Designing a nanobody against a MoaD/ThiS family protein

The nanobody in this tutorial covers a strand and a neighbouring helix on its target, a MoaD/ThiS family protein from a Nitrososphaeria archaeon. All structures and binding outcomes here are computed predictions, and none is measured.

Target sequence: MVKVTVKAFATIREAIGEFGKISLEFPEQVTVKNLIEVLSKNFGEKFNSEVLDDNGLPKKTIKIFVNGRDIEFLDGLSTNLKDGDEVSLIPPIAGG

Starting nanobody: QVQLQESGGGSVQAGGSLKLSCAASGRLDSDHDMGWFRQAPGQDREFVATISRVGVRAYADSVKGRFTISRDNAKNTGYLQMNSLKPEDTAVYYCAAIENESKHGGGWEKYWGQGTQVTVSS

Computed backbone of the complex, before any changes:
């Protein structure tokens, strides 16, 4: 069981509601890509328009952090998530 | 084509528990998610919890630790165990089934039940 907390900011926060916080539980190992797919499925077009490009991948302008580290310095979308990880989704102009 | 039947709603005092059930019938692809959304009077329908066929769960922050979603794939039925209920949980709870038609943006279809009232009194 891998438990992950998602924190979304600014317009992405508004798209998912709940003050931008969602808890996810995965029965097996999960990547950042898998997490994004779950959010897309749960929150639909509001989330997709803010976060995803036309190919269903995160827009280049969206920053994704795992425990404060930009996934660009990890394995990108293939970054494995561990139990207790916090994933942040930040649009190009971050607000608090 | 798809029908969702909720049950288990009702009235309970704060701190109490309820278990909601949602039986799905009709033509649903085997890879659908099941979930719960709720709507209080004068508010938009809000996400509560979802569960995929393989047991991936998502919870709104307001219910995590208090609510538990589960499903029985053989019965095509989802369950929401609601513990430590608060008056702010009062709402109509709608079961949802979510199908992925494609990964080409916007391909998610949601099917809704008729809703079941949950009332939590102080």
């Amino acid at each position: 069981m891998v438990k992950v907390t998602v924190k979304a900011f600014a317009t992405i926060r508004e798209a998912i509601g709940e003050f931008g916080k969602i808890s996810l539980e995965f029965p097996e190992q999960v990547t950042v890509k898998n997490l994004i797919e779950v959010l897309s499925k749960n929150f639909g077009e509001k989330f997709n328009s803010e976060v995803l490009d036309d190919n269903g991948l995160p827009k280049k302008t969206i920053k994704i952090f795992v425990n404060g580290r930009d996934i660009e310095f990890l394995d990108g979308l293939s970054t494995n998530l561990k139990d207790g990880d916090e994933v942040s989704l930040i649009p190009p102009i971050a607000g608090g | 084509q798809v029908q969702l039947q909720e049950s288990g709603g009702g009235s309970v005092q704060a701190g109490g528990s309820l278990k909601l059930s949602c039986a799905a019938s009709g033509r649903l692809d085997s890879d659908h998610d099941m979930g719960w959304f709720r709507q209080a009077p004068g508010q938009d329908r809000e996400f509560v919890a979802t569960i995929s066929r393989v047991g991936v769960r998502a919870y709104a922050d307001s219910v995590k630790g208090r609510f538990t979603i589960s499903r029985d794939n053989a019965k095509n039925t989802g369950y929401l165990q609601m513990n430590s209920l608060k008056p702010e949980d009062t709402a109509v709870y709608y079961c949802a089934a979510i199908e992925n038609e494609s990964k080409h943006g916007g391909g998610w279809e949601k099917y809704w039940g008729q809703g079941t009232q949950v009332t939590v009194s102080s």

Residues are numbered sequentially along each chain, not by an antibody scheme. The covered strand spans target Lys21 to Phe26, and the helical patch runs from Glu37 to Phe43. Each step alters the reference, meaning the best design so far, and its substitutions carry forward only if they improve on it.

What impact does D33L have on binding strength?

Result: Predicted binding is about the same, so Asp33 stays. In the binder's CDR1, Asp33 forms a salt bridge with target Lys41. Leucine instead rests against target Lys41 and Asn42, while binder Asp31 takes over the bridge, which may explain the tie.

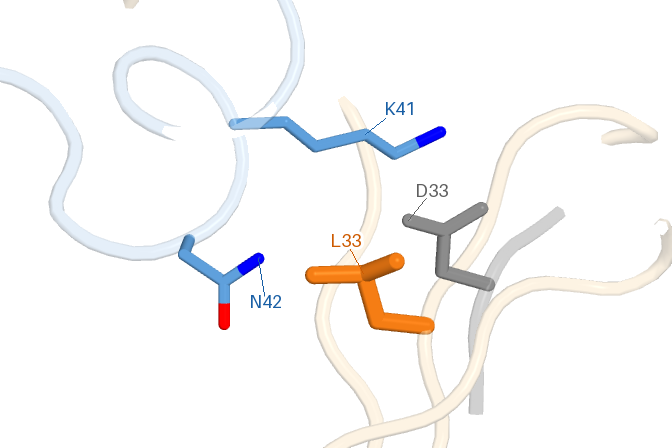
D33L beside target Lys41 and Asn42, with the old side chain gray, the new one orange and target residues blue. Throughout, dashed lines are the polar contacts of just the one model drawn; a bond that most other predictions lack is treated as absent in the text.

Would D33G, G55L and N100H together hurt how the binder sticks?

Result: Yes, they are predicted to hurt badly. Glycine gives up both the packing and the salt bridge with target Lys41, while binder positions 55 and 100 only graze the target before and after. The missing side chain is a plausible cause, though this step cannot isolate it.

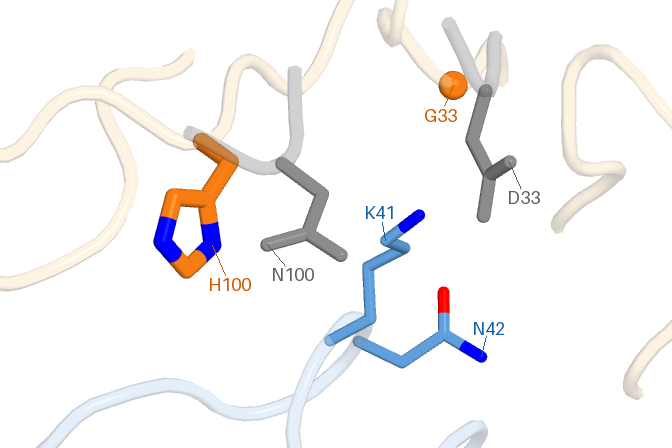
D33G and N100H near target Lys41 and Asn42.

Does combining R57Y, A58S and G106Y strengthen the binder's hold?

Result: No, modelled binding gets much weaker. In the reference, binder Arg57 makes a backbone-to-backbone hydrogen bond with target Glu25, Ala58 brushes the strand, and Gly106 has no lasting contact. The variant cannot be placed reliably, so its contacts are unknown.

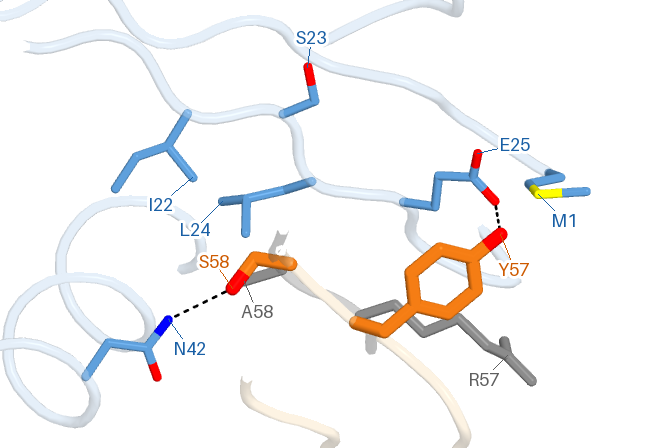
R57Y and A58S with target Ile22 to Glu25 and Asn42.

Can the I98W variant out-bind the reference?

Result: No, it is predicted to fall far short. Ile98, in the binder's CDR3, lies against target Lys41. Tryptophan trades that packing for a hydrogen bond to the lysine's backbone, and binder Lys110 loses its bond to the backbone of target Asn42. The large ring may fit poorly here.

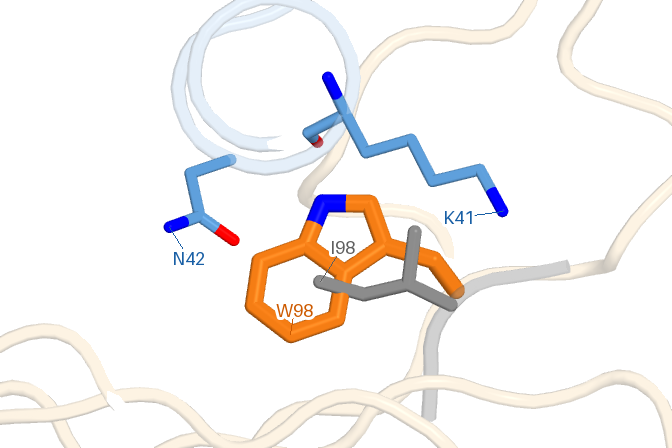
I98W beside target Lys41 and Asn42.

Can you tell whether R57Y alone damages the interface?

Result: Yes, predicted binding suffers greatly. Binder Arg57 pairs with the backbone of target Glu25, whereas the tyrosine variant has no dependable placement. This substitution could therefore account for the earlier triple's loss. Tyrosine offers the same backbone atoms, so the contacts do not explain the preference for arginine.

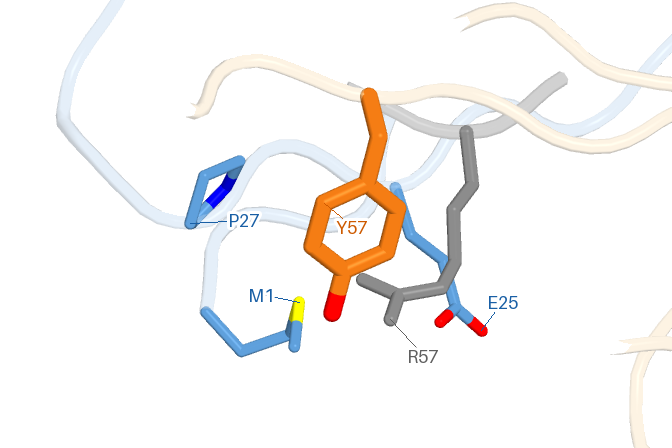
R57Y with target Met1, Glu25 and Pro27.

Would T50S, K103R and W108Y help or hurt the interaction?

Result: They help in the prediction, and all three enter the reference. In the binder's CDR2, Ser50 keeps threonine's hydrogen bond to target Asn42 but sheds its packing. Binder Tyr108 covers target Ser40 and Lys41 as tryptophan does, and position 103 stays out of steady contact. Smaller side chains may settle more easily against the helix, but no single substitution can take the credit.

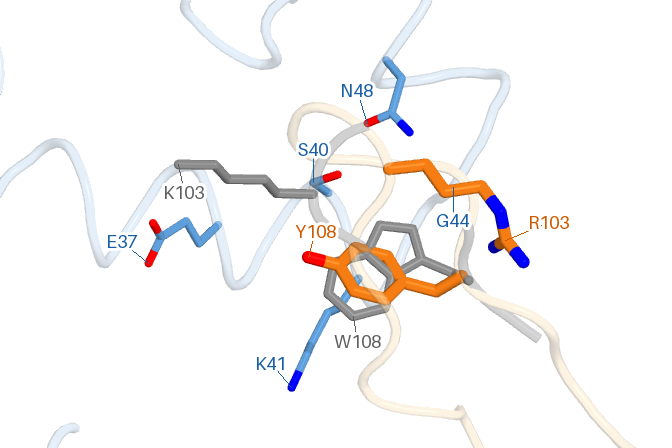
W108Y and K103R, with target residues including Ser40 and Lys41.

How does D33T affect binding strength?

Result: Computed binding strength increases, and Thr33 joins the reference. The salt bridge to target Lys41 gives way to packing, and binder Asp31 gains a backbone hydrogen bond with that lysine. Lysine has a long hydrocarbon stem beneath its charge, which may suit threonine's compact, branched shape. Leucine's earlier tie suggests that packing alone is not enough for a gain.

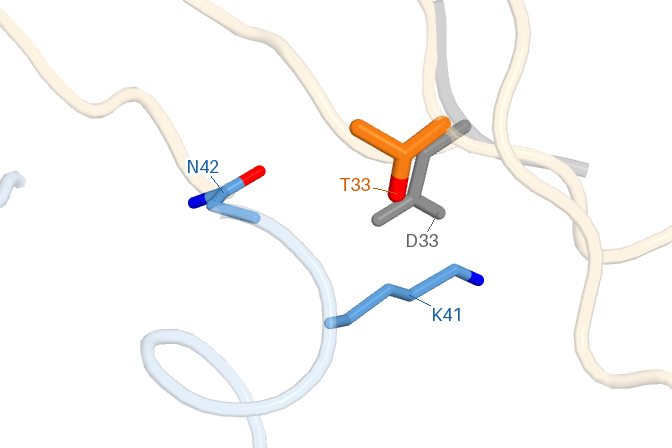
D33T beside target Lys41 and Asn42.

Would N100T, G106M and K110Y hurt the binder's grip?

Result: Yes, a large loss is predicted. Binder Asn100 now hydrogen-bonds to target Lys41, which threonine hardly reaches. Met106 finds new contacts with target Leu52 and Gly56, and Tyr110 replaces a faint touch on target Asn42 with bonds to the backbone of Lys41 and Gly44. Added contacts evidently do not guarantee a better design.

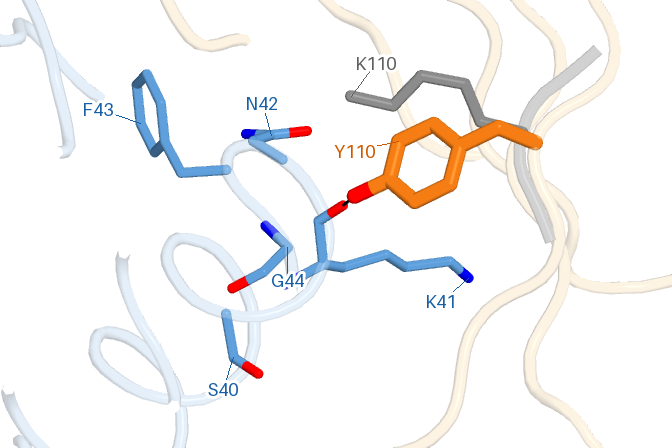
K110Y beside target Ser40 to Gly44.

Do S50T, H104R and K110Y strengthen the hold on the target?

Result: No, predicted binding gets weaker. Binder Thr50 restores packing on target Asn42, Tyr110 bonds to the backbone of target Lys41, and position 104 remains without a steady partner. The contacts offer no clear cause, although Tyr110 has now appeared in two losing combinations.

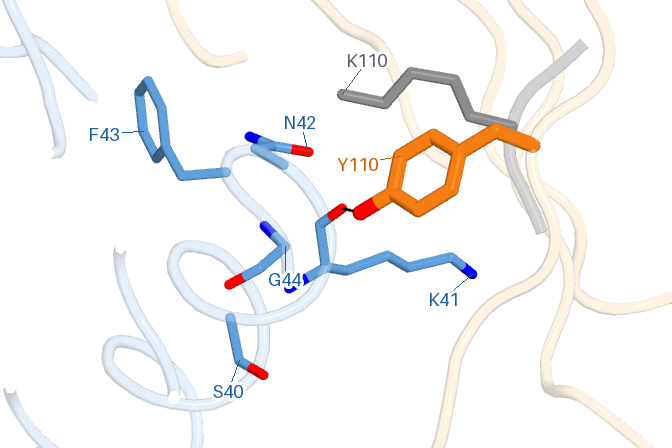
K110Y with target Ser40, Lys41, Asn42, Phe43 and Gly44.

Can a variant carrying S50T, R53Y and H104R out-bind the reference?

Result: No, it falls far short in the model. Binder Thr50 again adds packing to its hydrogen bond with target Asn42, but binder Phe47 loses contact with that residue. Positions 53 and 104 have no stable target contact before or after, so any effect of theirs may come through loop shape.

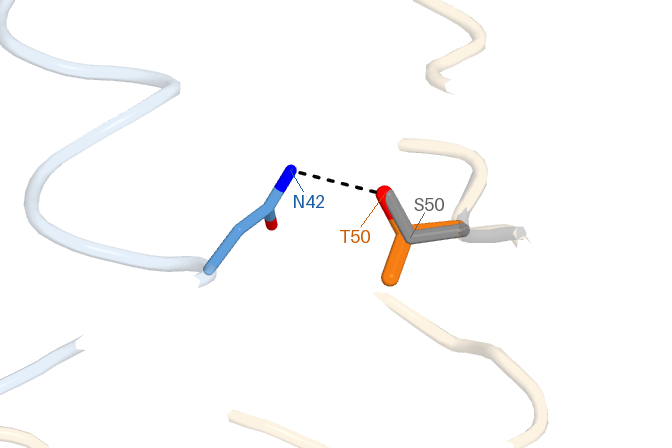
S50T beside target Asn42.

Can you tell whether D31E, N100S and Y108N damage the interface?

Result: Yes, binding is expected to suffer. Binder Glu31 preserves the backbone hydrogen bond with target Lys41, but Ser100 loses asparagine's bond to it. Asn108 touches that lysine and bonds to its backbone, yet gives up tyrosine's contact with target Ser40. Binder Phe47 also leaves target Asn42. The shorter side chains may cover the helix less well.

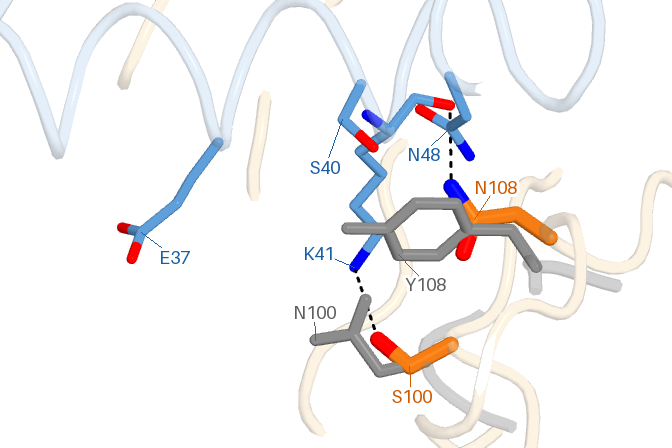
Y108N and N100S with target Glu37, Ser40, Lys41 and Asn48.

Would V56K, A58W and K110Q help or hurt?

Result: They hurt predicted binding severely. In the reference, binder Val56 nestles against target Phe26 and Val38, while Ala58 and Lys110 touch the target only lightly. The variant has no trustworthy placement, so we can only infer that a charge on this hydrophobic patch, or a bulky ring beside the strand, is unwelcome.

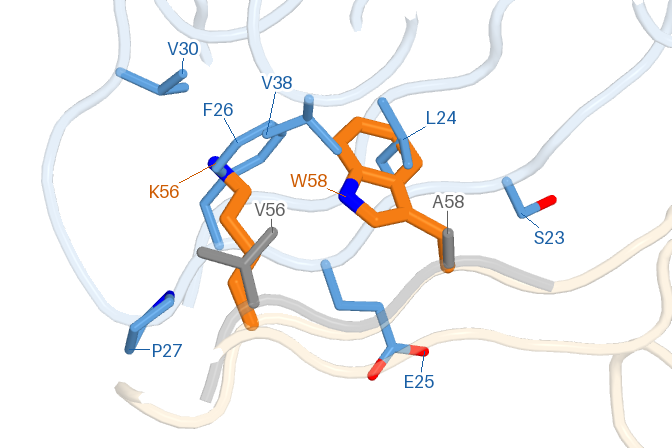
A58W and V56K laid onto the reference's pose, with target Ser23 to Pro27, Val30 and Val38.

What is the impact of V56H, I98Y and N100W?

Result: Predicted binding strength drops sharply. Larger rings replace the binder's valine against target Phe26 and Val38, and its isoleucine and asparagine against target Lys41. Crowding is a reasonable guess, but the modelled complex is too uncertain to show new contacts.

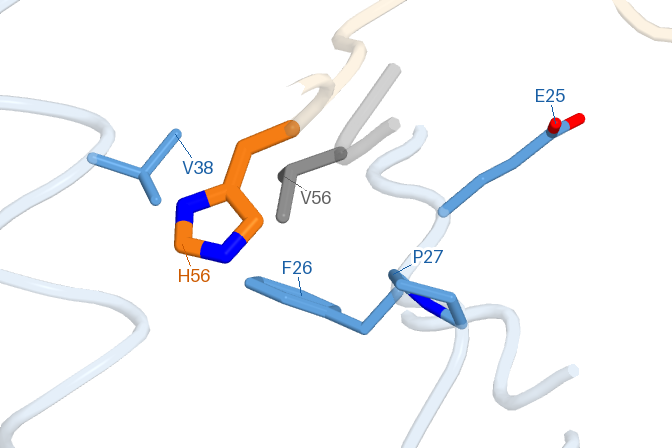
V56H with target Glu25, Phe26, Pro27 and Val38.

Would G106M alone hurt how the binder sticks?

Result: No, little effect is predicted, and Gly106 stays. Methionine reaches target Asp54 and Asn55, where glycine has no regular contact, but this peripheral packing seems to add little. The tie suggests that its earlier loss alongside N100T and K110Y depends on one or both of those partners.

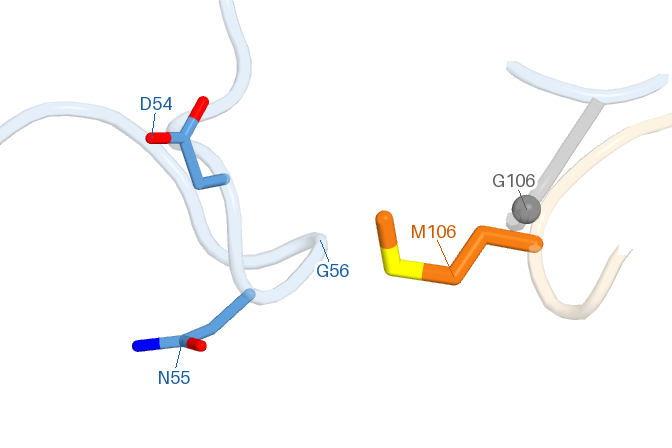
G106M near target Asp54, Asn55 and Gly56.

Does I98K strengthen the binder's hold?

Result: No, computed binding gets far weaker. Like isoleucine, the new lysine lies against target Lys41, but binder Asp31 and Thr33 lose their contacts there, and Phe47 parts from target Asn42. Two adjacent positive charges may unsettle the whole cluster.

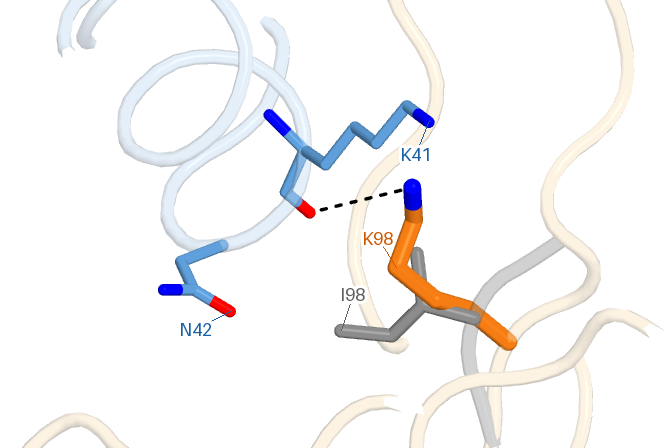
I98K beside target Lys41 and Asn42.

Can the I98S variant out-bind the reference?

Result: No, it is predicted to trail by a wide margin. Serine swaps packing on target Lys41 for a bond to its backbone, and binder Asn100 loses its own hydrogen bond. Together with tryptophan and lysine, this suggests that position 98 needs a medium-sized nonpolar side chain.

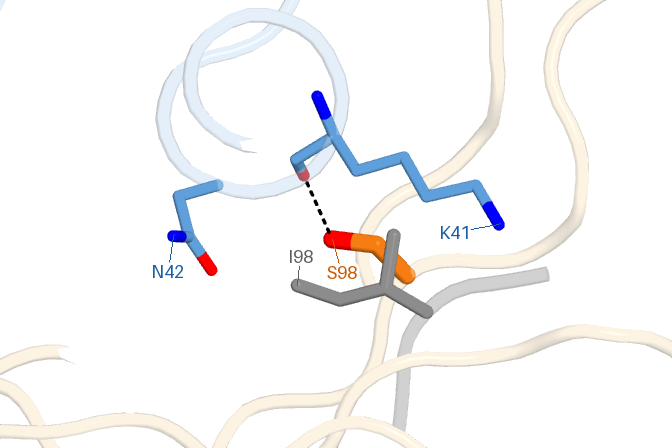
I98S beside target Lys41 and Asn42.

The best design overall carries D33T, T50S, K103R and W108Y. It is predicted to bind better than the starting nanobody, and its interface is modelled with confidence.

Final sequence: QVQLQESGGGSVQAGGSLKLSCAASGRLDSDHTMGWFRQAPGQDREFVASISRVGVRAYADSVKGRFTISRDNAKNTGYLQMNSLKPEDTAVYYCAAIENESRHGGGYEKYWGQGTQVTVSS

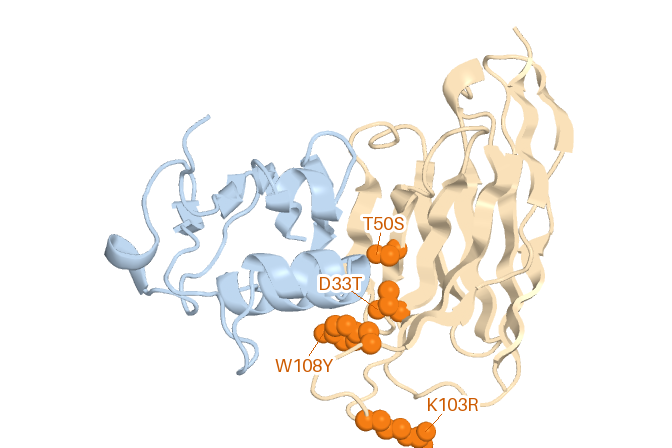
The final complex, with the target pale blue, the binder pale orange and side chains that differ from the start as orange spheres.

What does this target want from a binder? On the helix, the predictions favor surrounding target Lys41 with well-fitted, uncharged side chains: compact Thr33, aliphatic Ile98, hydrogen-bonding Asn100 and aromatic Tyr108. A salt bridge from position 33 appears dispensable. Target Asn42 takes a hydrogen bond from the binder's small Ser50 and packing from framework Phe47. The evidence for positions 50, 100 and 108 comes only from combined substitutions, and Phe47 is untested.

Along the strand, the favored design pairs the backbones of binder Arg57, Tyr59 and Asp61 with target Glu25, Ser23 and Lys21, while hydrophobic Val56 covers target Phe26 and Val38. The predictions argue most directly against tyrosine at binder position 57 and against bulky, positively charged or small polar replacements for Ile98. More tentatively, they favor keeping Val56 and Ala58 and avoiding glycine at 33 and tyrosine at 110.